Nanobody substitutions against a YchJ-like protein

The target is the YchJ-like middle NTF2-like domain-containing protein from Flavobacteriales.

Target sequence: MNCPCCSGKSYEECCKPYHTGEKHAPTAEALMRSRFSAFAIPNGEYLMETTLPGKRKYHNKQDLQEWGEINEWTKLEIIQTPALNHVEFKAYYTDQDGHPQIHHEFSVFQKMHERWYYVSGEFLN

Starting nanobody, numbered sequentially along the chain: QLQLVESGGGLVQAGGSLRLSCTASGFAPTMGWFRQGPGKEREFVASIFFIFGRIYYADSVKGRFTISRDNAKNTLYLQMNSLKSEDTAVYYCAAMYRDVLTRVSEAAYWGKGTRVTVSS

Computed backbone of the complex, before any changes:
């Protein structure tokens, strides 16, 4: 199966090793792609584990899982990576009413103890 | 069907405070508060998209009202401080499955409302 993150690789060769814990995402972009795939599978546990530890208390693993589940994730487009810890992207999805939606975000990541974590993002439209 | 149950309304003096609660029967990623004053149309008060913690407030309540959620209990709160007579309204909890809720037409589910009366 093609990886949901639109890397052009199979899921088995792209995001699955990150989701199973075999490897950690080596860059902020790789982490962003793996988190998009985690919404698409869905995998709320991976989304929680890759959120900056100090931010996890503001999230609920089951909510992340269900948000991924109720939407049909159709495309990820990386717009730019202007710094090592920044990714700008568009996530395309069809909502549960069948309407196409675009989530456009400029995201900030942080590397701690050799692992990348999602910190926050600015919604751009 | 998602059900929303509000509580916490009542009579309060101007300058006082009141906390509203809304419990949802299941998952909704976006919840908010609307209100309808006497002879007025229902209007937006505040909302939150839980997945990324995005909060919106109507200009008329910014700095006085605070929206929050108990993640474990699917319960939405509205802390209302420095209340004014113009805050008198029936307050409605609303929910929907998209990431922004700031207009009445966007809500998919509504509670029955809880009445807030601010006396001078």
């Amino acid at each position: 199966m093609n990886c949901p993150c639109c890397s052009g690789k199979s899921y088995e060769e792209c995001c699955k090793p990150y989701h199973t814990g075999e490897k950690h995402a080596p860059t902020a972009e790789a982490l962003m792609r793996s988190r998009f795939s985690a919404f698409a599978i869905p995998n709320g546990e991976y989304l929680m584990e890759t959120t900056l530890p100090g931010k996890r208390k503001y999230h609920n693993k089951q909510d992340l899982q269900e948000w991924g589940e109720i939407n049909e994730w159709t495309k990820l487009e990386i717009i730019q990576t202007p710094a090592l810890n920044h990714v700008e992207f568009k996530a395309y999805y069809t909502d549960q009413d069948g309407h196409p939606q675009i989530h456009h975000e400029f995201s900030v990541f942080q590397k701690m103890h050799e692992r990348w974590y999602y910190v926050s993002g600015e919604f751009l439209n | 069907q998602l059900q929303l149950v509000e509580s916490g309304g009542g009579l309060v003096q101007a300058g006082g405070s009141l906390r509203l609660s809304c419990t949802a029967s299941g998952f909704a990623p976006t919840m908010g508060w609307f209100r309808q004053g006497p002879g007025k149309e229902r209007e937006f008060v505040a909302s939150i998209f839980f997945i990324f913690g995005r909060i919106y407030y109507a200009d008329s309540v910014k700095g006085r009202f605070t929206i929050s959620r108990d993640n474990a209990k699917n319960t939405l709160y509205l802390q209302m401080n420095s209340l004014k007579s113009e805050d008198t309204a029936v307050y409605y909890c609303a929910a929907m499955y998209r990431d922004v809720l700031t207009r009445v037409s966007e809500a998919a589910y509504w509670g029955k409302g809880t009445r807030v009366t601010v006396s001078s």

All structures and binding changes described here are computational predictions, not experimental observations.

Q: What does F27W+P29E do to the starting nanobody?

A: It is predicted to weaken binding greatly. Binder F27 originally lies against target D63, E66 and W67, and binder P29 also meets W67. The variant cannot be placed reliably, so its contacts are unknown. Extra bulk or negative charge may suit this acidic helix poorly. The starting design remains the parent sequence.

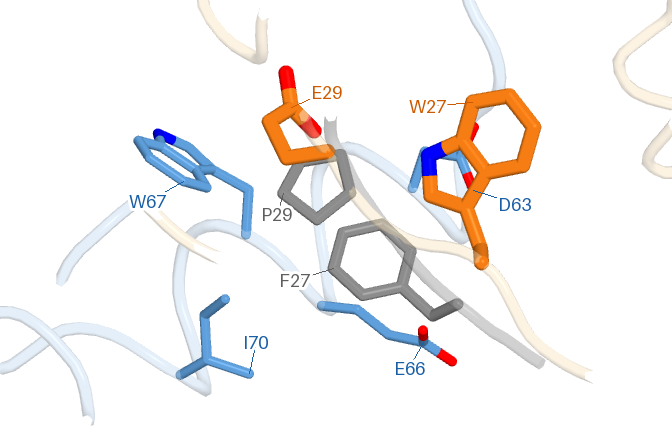
F27W+P29E overlaid on the parent pose, with old side chains gray, new ones orange, and target D63, E66, W67 and I70 blue. Only one of the repeated predictions is pictured each time, with dashes for its possible hydrogen bonds; a bond that most other predictions lack is treated as absent in the text.

Q: How does I51F+R54K compare with the parent sequence?

A: This variant is a far poorer predicted binder and is dropped. In the parent, binder I51 contacts target D63 and W67 and hydrogen bonds through its backbone to H59, while binder R54 rests on target F123. No dependable binding geometry emerges, so crowding by the new ring is only a possibility.

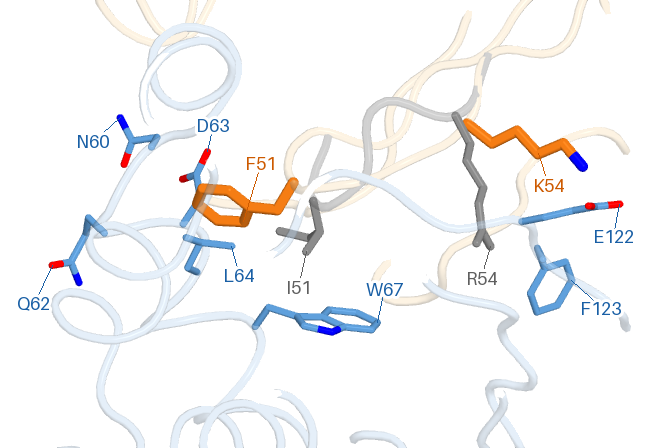
I51F+R54K overlaid on the parent pose, near target D63, L64, W67 and F123.

Q: What follows from R54N+D99E?

A: The pair is expected to enhance affinity greatly, and the variant becomes the parent sequence. Binder D99 only grazes the target, whereas E99 packs against target W67 and H103 and hydrogen bonds to Y93 and H103. Its extra methylene probably brings the carboxylate within reach. Binder N54 largely gives up contact with target F123, and binder R98 gains a hydrogen bond to target H99. Either substitution may contribute.

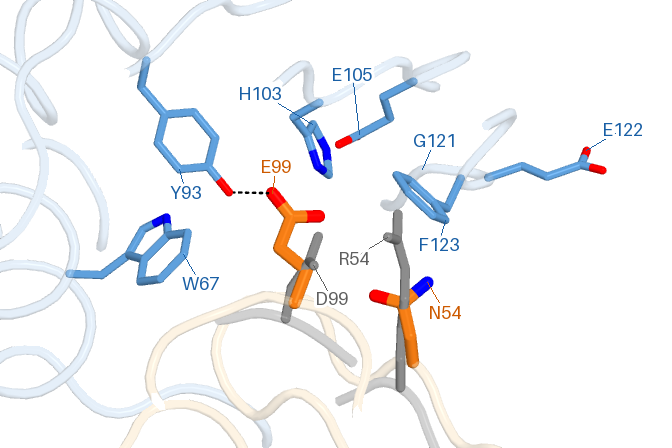
R54N+D99E with target W67, Y93, H103 and F123.

Q: What is the effect of N54W+Y97Q?

A: Predicted binding is essentially unchanged, and the parent sequence stays. Binder W54 spreads across target H103, E105, G121 and F123, hydrogen bonding to Y118 and the G121 backbone. However, binder Q97 only brushes target I70 and Q96, where tyrosine packs, and binder R98 loses its salt bridge to target D95. Gains and losses may cancel.

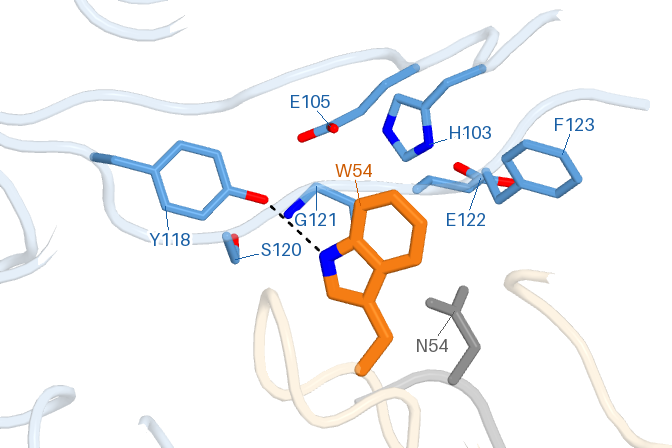
N54W with target H103, E105, Y118, G121 and F123.

Q: How does P29I+F49W fare?

A: The predicted effect is strongly negative, and neither substitution is kept. Binder P29 and F49 both lean on target W67 in the parent, but the variant has no trustworthy placement. There may be too little room around that tryptophan to enlarge both neighbors.

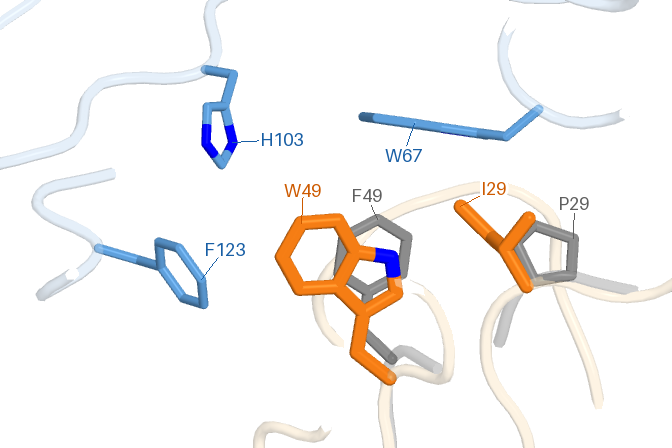
P29I+F49W with target W67, H103 and F123.

Q: What happens with Y56F+E99Q?

A: This step is predicted to diminish binding and is set aside. Binder position 56 loses a faint contact with target F123. Binder Q99 still hydrogen bonds to target Y93 and H103 and adds packing on F123, so the contacts offer little explanation. A neutral amide may make weaker bonds here than a carboxylate.

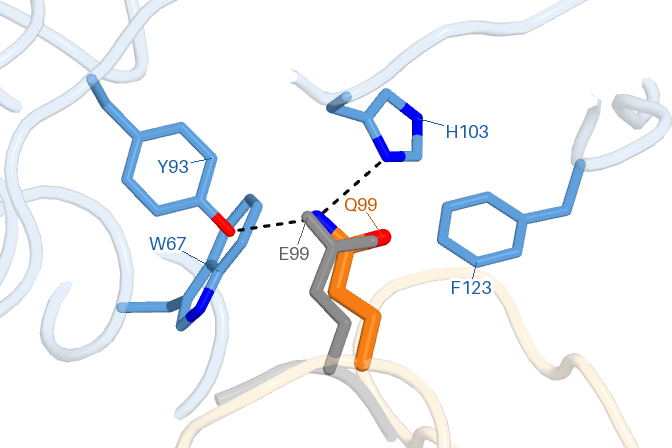
E99Q with target W67, Y93, H103 and F123.

Q: Where does F52T+G53L leave the design?

A: It is a better predicted binder and becomes the parent sequence. Binder position 52 trades target F39 and H103 for F123, while binder L53 reaches target Y58 and H59, where glycine has no stable contact. Binder F49 and I51 also gain target F123 and L64, respectively. The wider packing plausibly outweighs losses that include the backbone hydrogen bond from I51 to target H59.

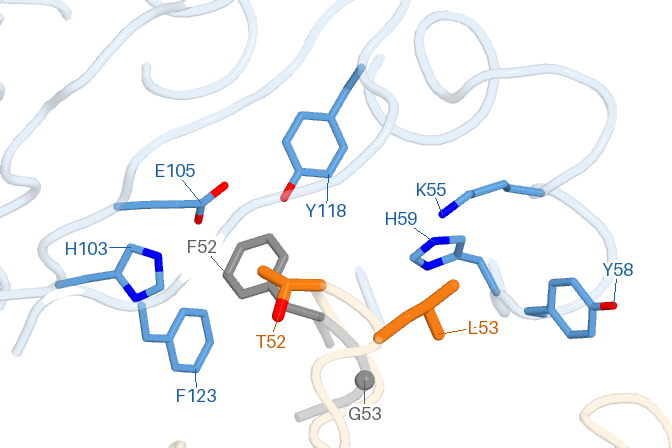
F52T+G53L with target Y58, H59, H103 and F123.

Q: How does F27N+R98N affect binding?

A: It is expected to reduce affinity sharply and is not retained. Binder N27 keeps target D63 but loses the ring's contacts with E66 and W67. Binder N98 cannot form arginine's salt bridge to target D95. Both losses probably matter, though their shares cannot be separated.

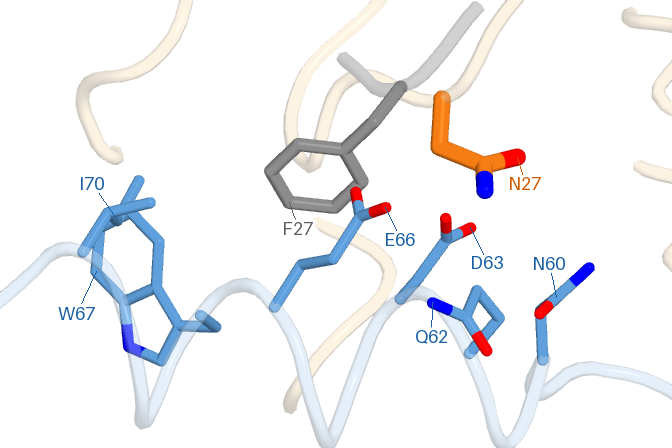
F27N with target D63, E66 and W67.

Q: What does N54L+Y97L change?

A: The predicted effect is negative, so the parent sequence stands. Binder L54 and L97 maintain packing on target F123 and Q96, respectively. Leucine, however, cannot supply the hydrogen bond that binder N54 makes to the target G121 backbone in the current parent. That loss, or removal of the tyrosine ring, may be responsible.

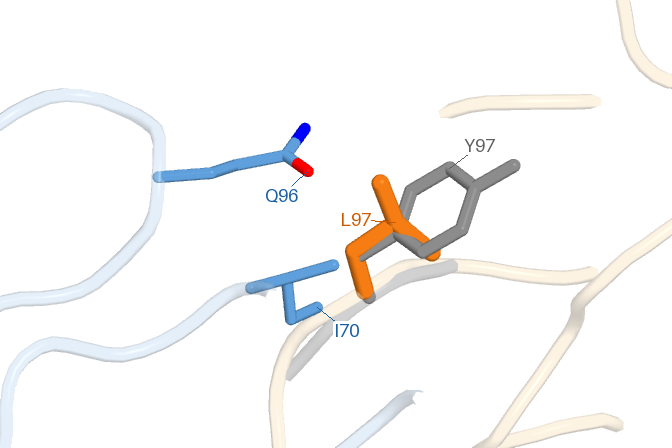
Y97L with target I70 and Q96.

Q: What comes of F27E+T52S?

A: Binding is predicted to weaken greatly, and the pair is dropped. Binder E27 replaces the ring's packing on the helix with a negative charge beside target D63 and E66. Binder S52 preserves threonine's contact with target F123, so repulsion and lost packing at position 27 are the likelier causes.

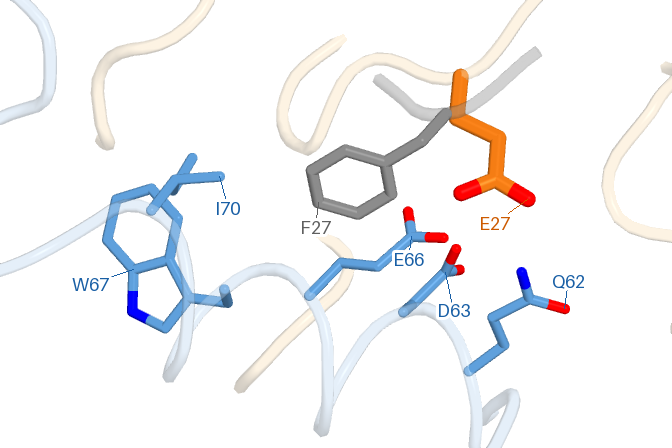
F27E with target D63, E66 and W67.

Q: How does F50H+I51T compare?

A: It gives a much poorer predicted binder and is not kept. Binder position 50 exchanges a backbone hydrogen bond to target H59 for packing on D63, and binder R69 loses its salt bridge to that aspartate. Binder T51 still meets target F39, L64 and W67, but its hydroxyl may suit these hydrophobic neighbors less well than isoleucine does.

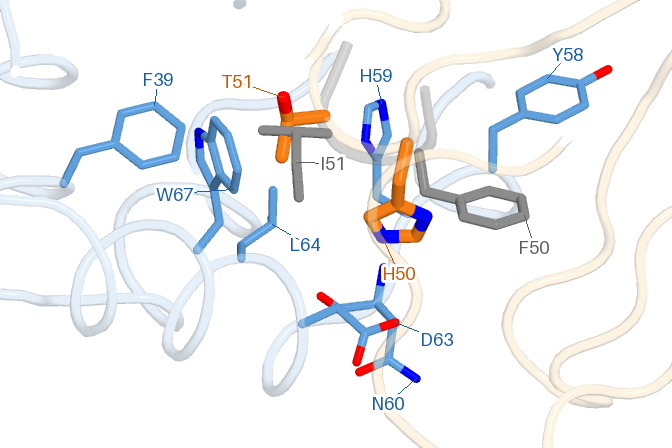
F50H+I51T with target F39, H59, D63, L64 and W67.

Q: What is the result of F27Y+T52N?

A: The step is expected to reduce affinity, leaving the parent sequence in place. Binder Y27 hydrogen bonds to the backbone of target W67 but stops packing against that residue. Binder N52 retains target F123 and adds hydrogen bonds with E105 and G121. The new bonds may not repay the lost packing and the cost of stripping water from polar groups.

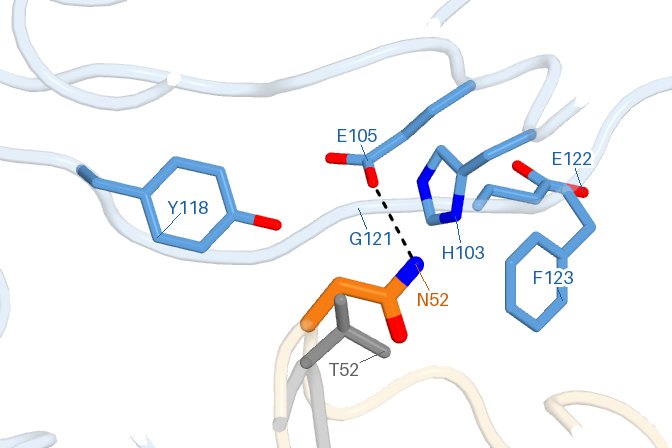
T52N with target E105, G121 and F123.

Q: What if the pairing is F27Y+E99R?

A: This is predicted to diminish binding and is also set aside. Binder Y27 makes the same trade at target W67. Binder R99 keeps a hydrogen bond to target H103 and reaches F123 and N125, but loses Y93 and W67. Either substitution could account for the decline.

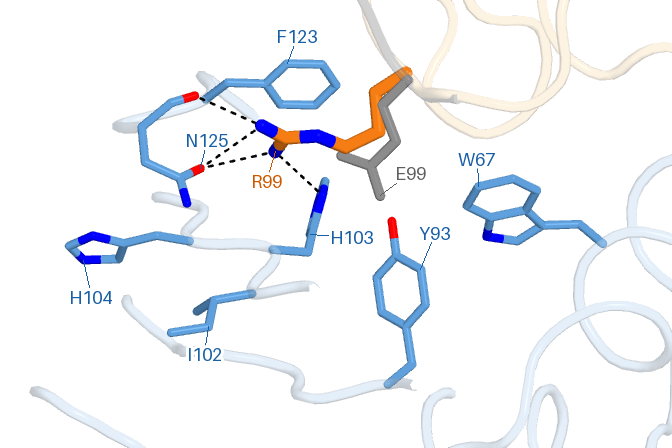
E99R with target W67, Y93, H103, F123 and N125.

Q: How does P29A+V100R fare?

A: It is predicted to boost binding, and both substitutions join the parent sequence. Binder A29 still contacts target W67, while binder R100 gives up valine's packing on target F123 without finding a lasting partner. The benefit may be indirect, since binder Y97 gains a backbone hydrogen bond to target W67 and packing on I70, and binder T52 reaches target Y118.

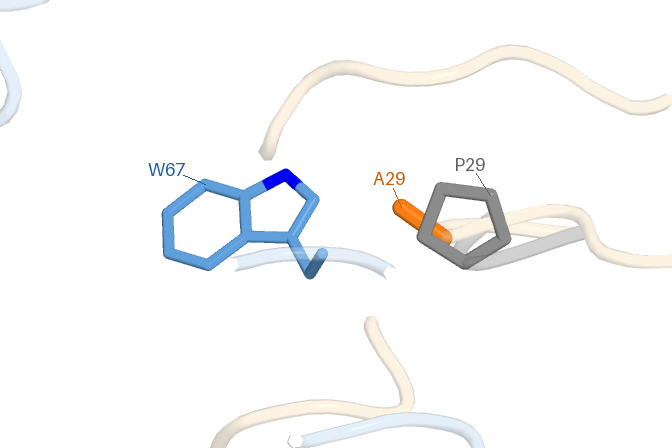
P29A with target W67.

Q: What does N54L+E99Y do?

A: The variant is a poorer predicted binder and is dropped. Binder L54 again lacks the hydrogen bond to target G121. Binder Y99 keeps packing on target H103 and F123 but hydrogen bonds to N125 in place of Y93 and H103. Preserved packing apparently does not make up for the altered polar contacts.

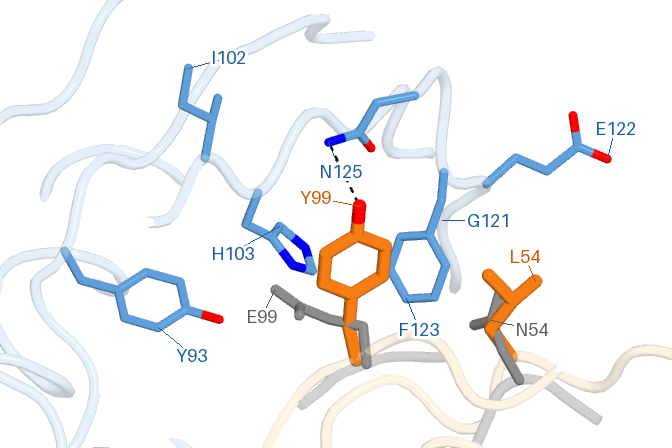
N54L+E99Y with target Y93, H103, G121, F123 and N125.

The best design of the series carries P29A+F52T+G53L+R54N+D99E+V100R. It is a far better predicted binder than the start, with a confidently modelled interface.

Final sequence: QLQLVESGGGLVQAGGSLRLSCTASGFAATMGWFRQGPGKEREFVASIFFITLNIYYADSVKGRFTISRDNAKNTLYLQMNSLKSEDTAVYYCAAMYRERLTRVSEAAYWGKGTRVTVSS

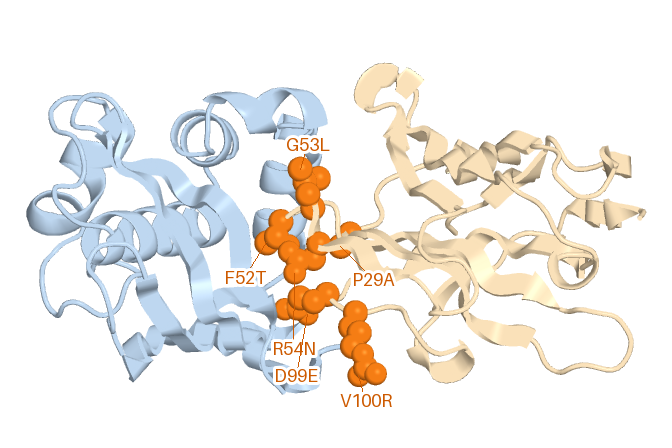
The whole final complex, with the target pale blue, the binder pale orange and side chains that differ from the start as orange spheres.

Because the substitutions come in pairs, preferences at single positions are inferences. Around the target's W67 helix, the predictions favor closely fitted hydrophobic side chains on the binder: phenylalanine at 27 and 49, a small residue such as alanine at 29, and isoleucine at 51 against target F39 and L64. Binder T52 and L53 extend the packing to target Y118 and F123 and to Y58 and H59, respectively, while binder Y97 covers target I70 and Q96.

Among polar contacts, the predictions favor glutamate at binder position 99 for target Y93 and H103, and arginines at binder positions 69 and 98 for target D63 and D95. Binder position 54 appears to suit a side chain that hydrogen bonds to the target G121 backbone, as asparagine and tryptophan do. The predictions argue against negative charge near target D63 and E66, added bulk or polarity at binder positions 27, 29 and 51, and trading the packing on target W67 for extra hydrogen bonds.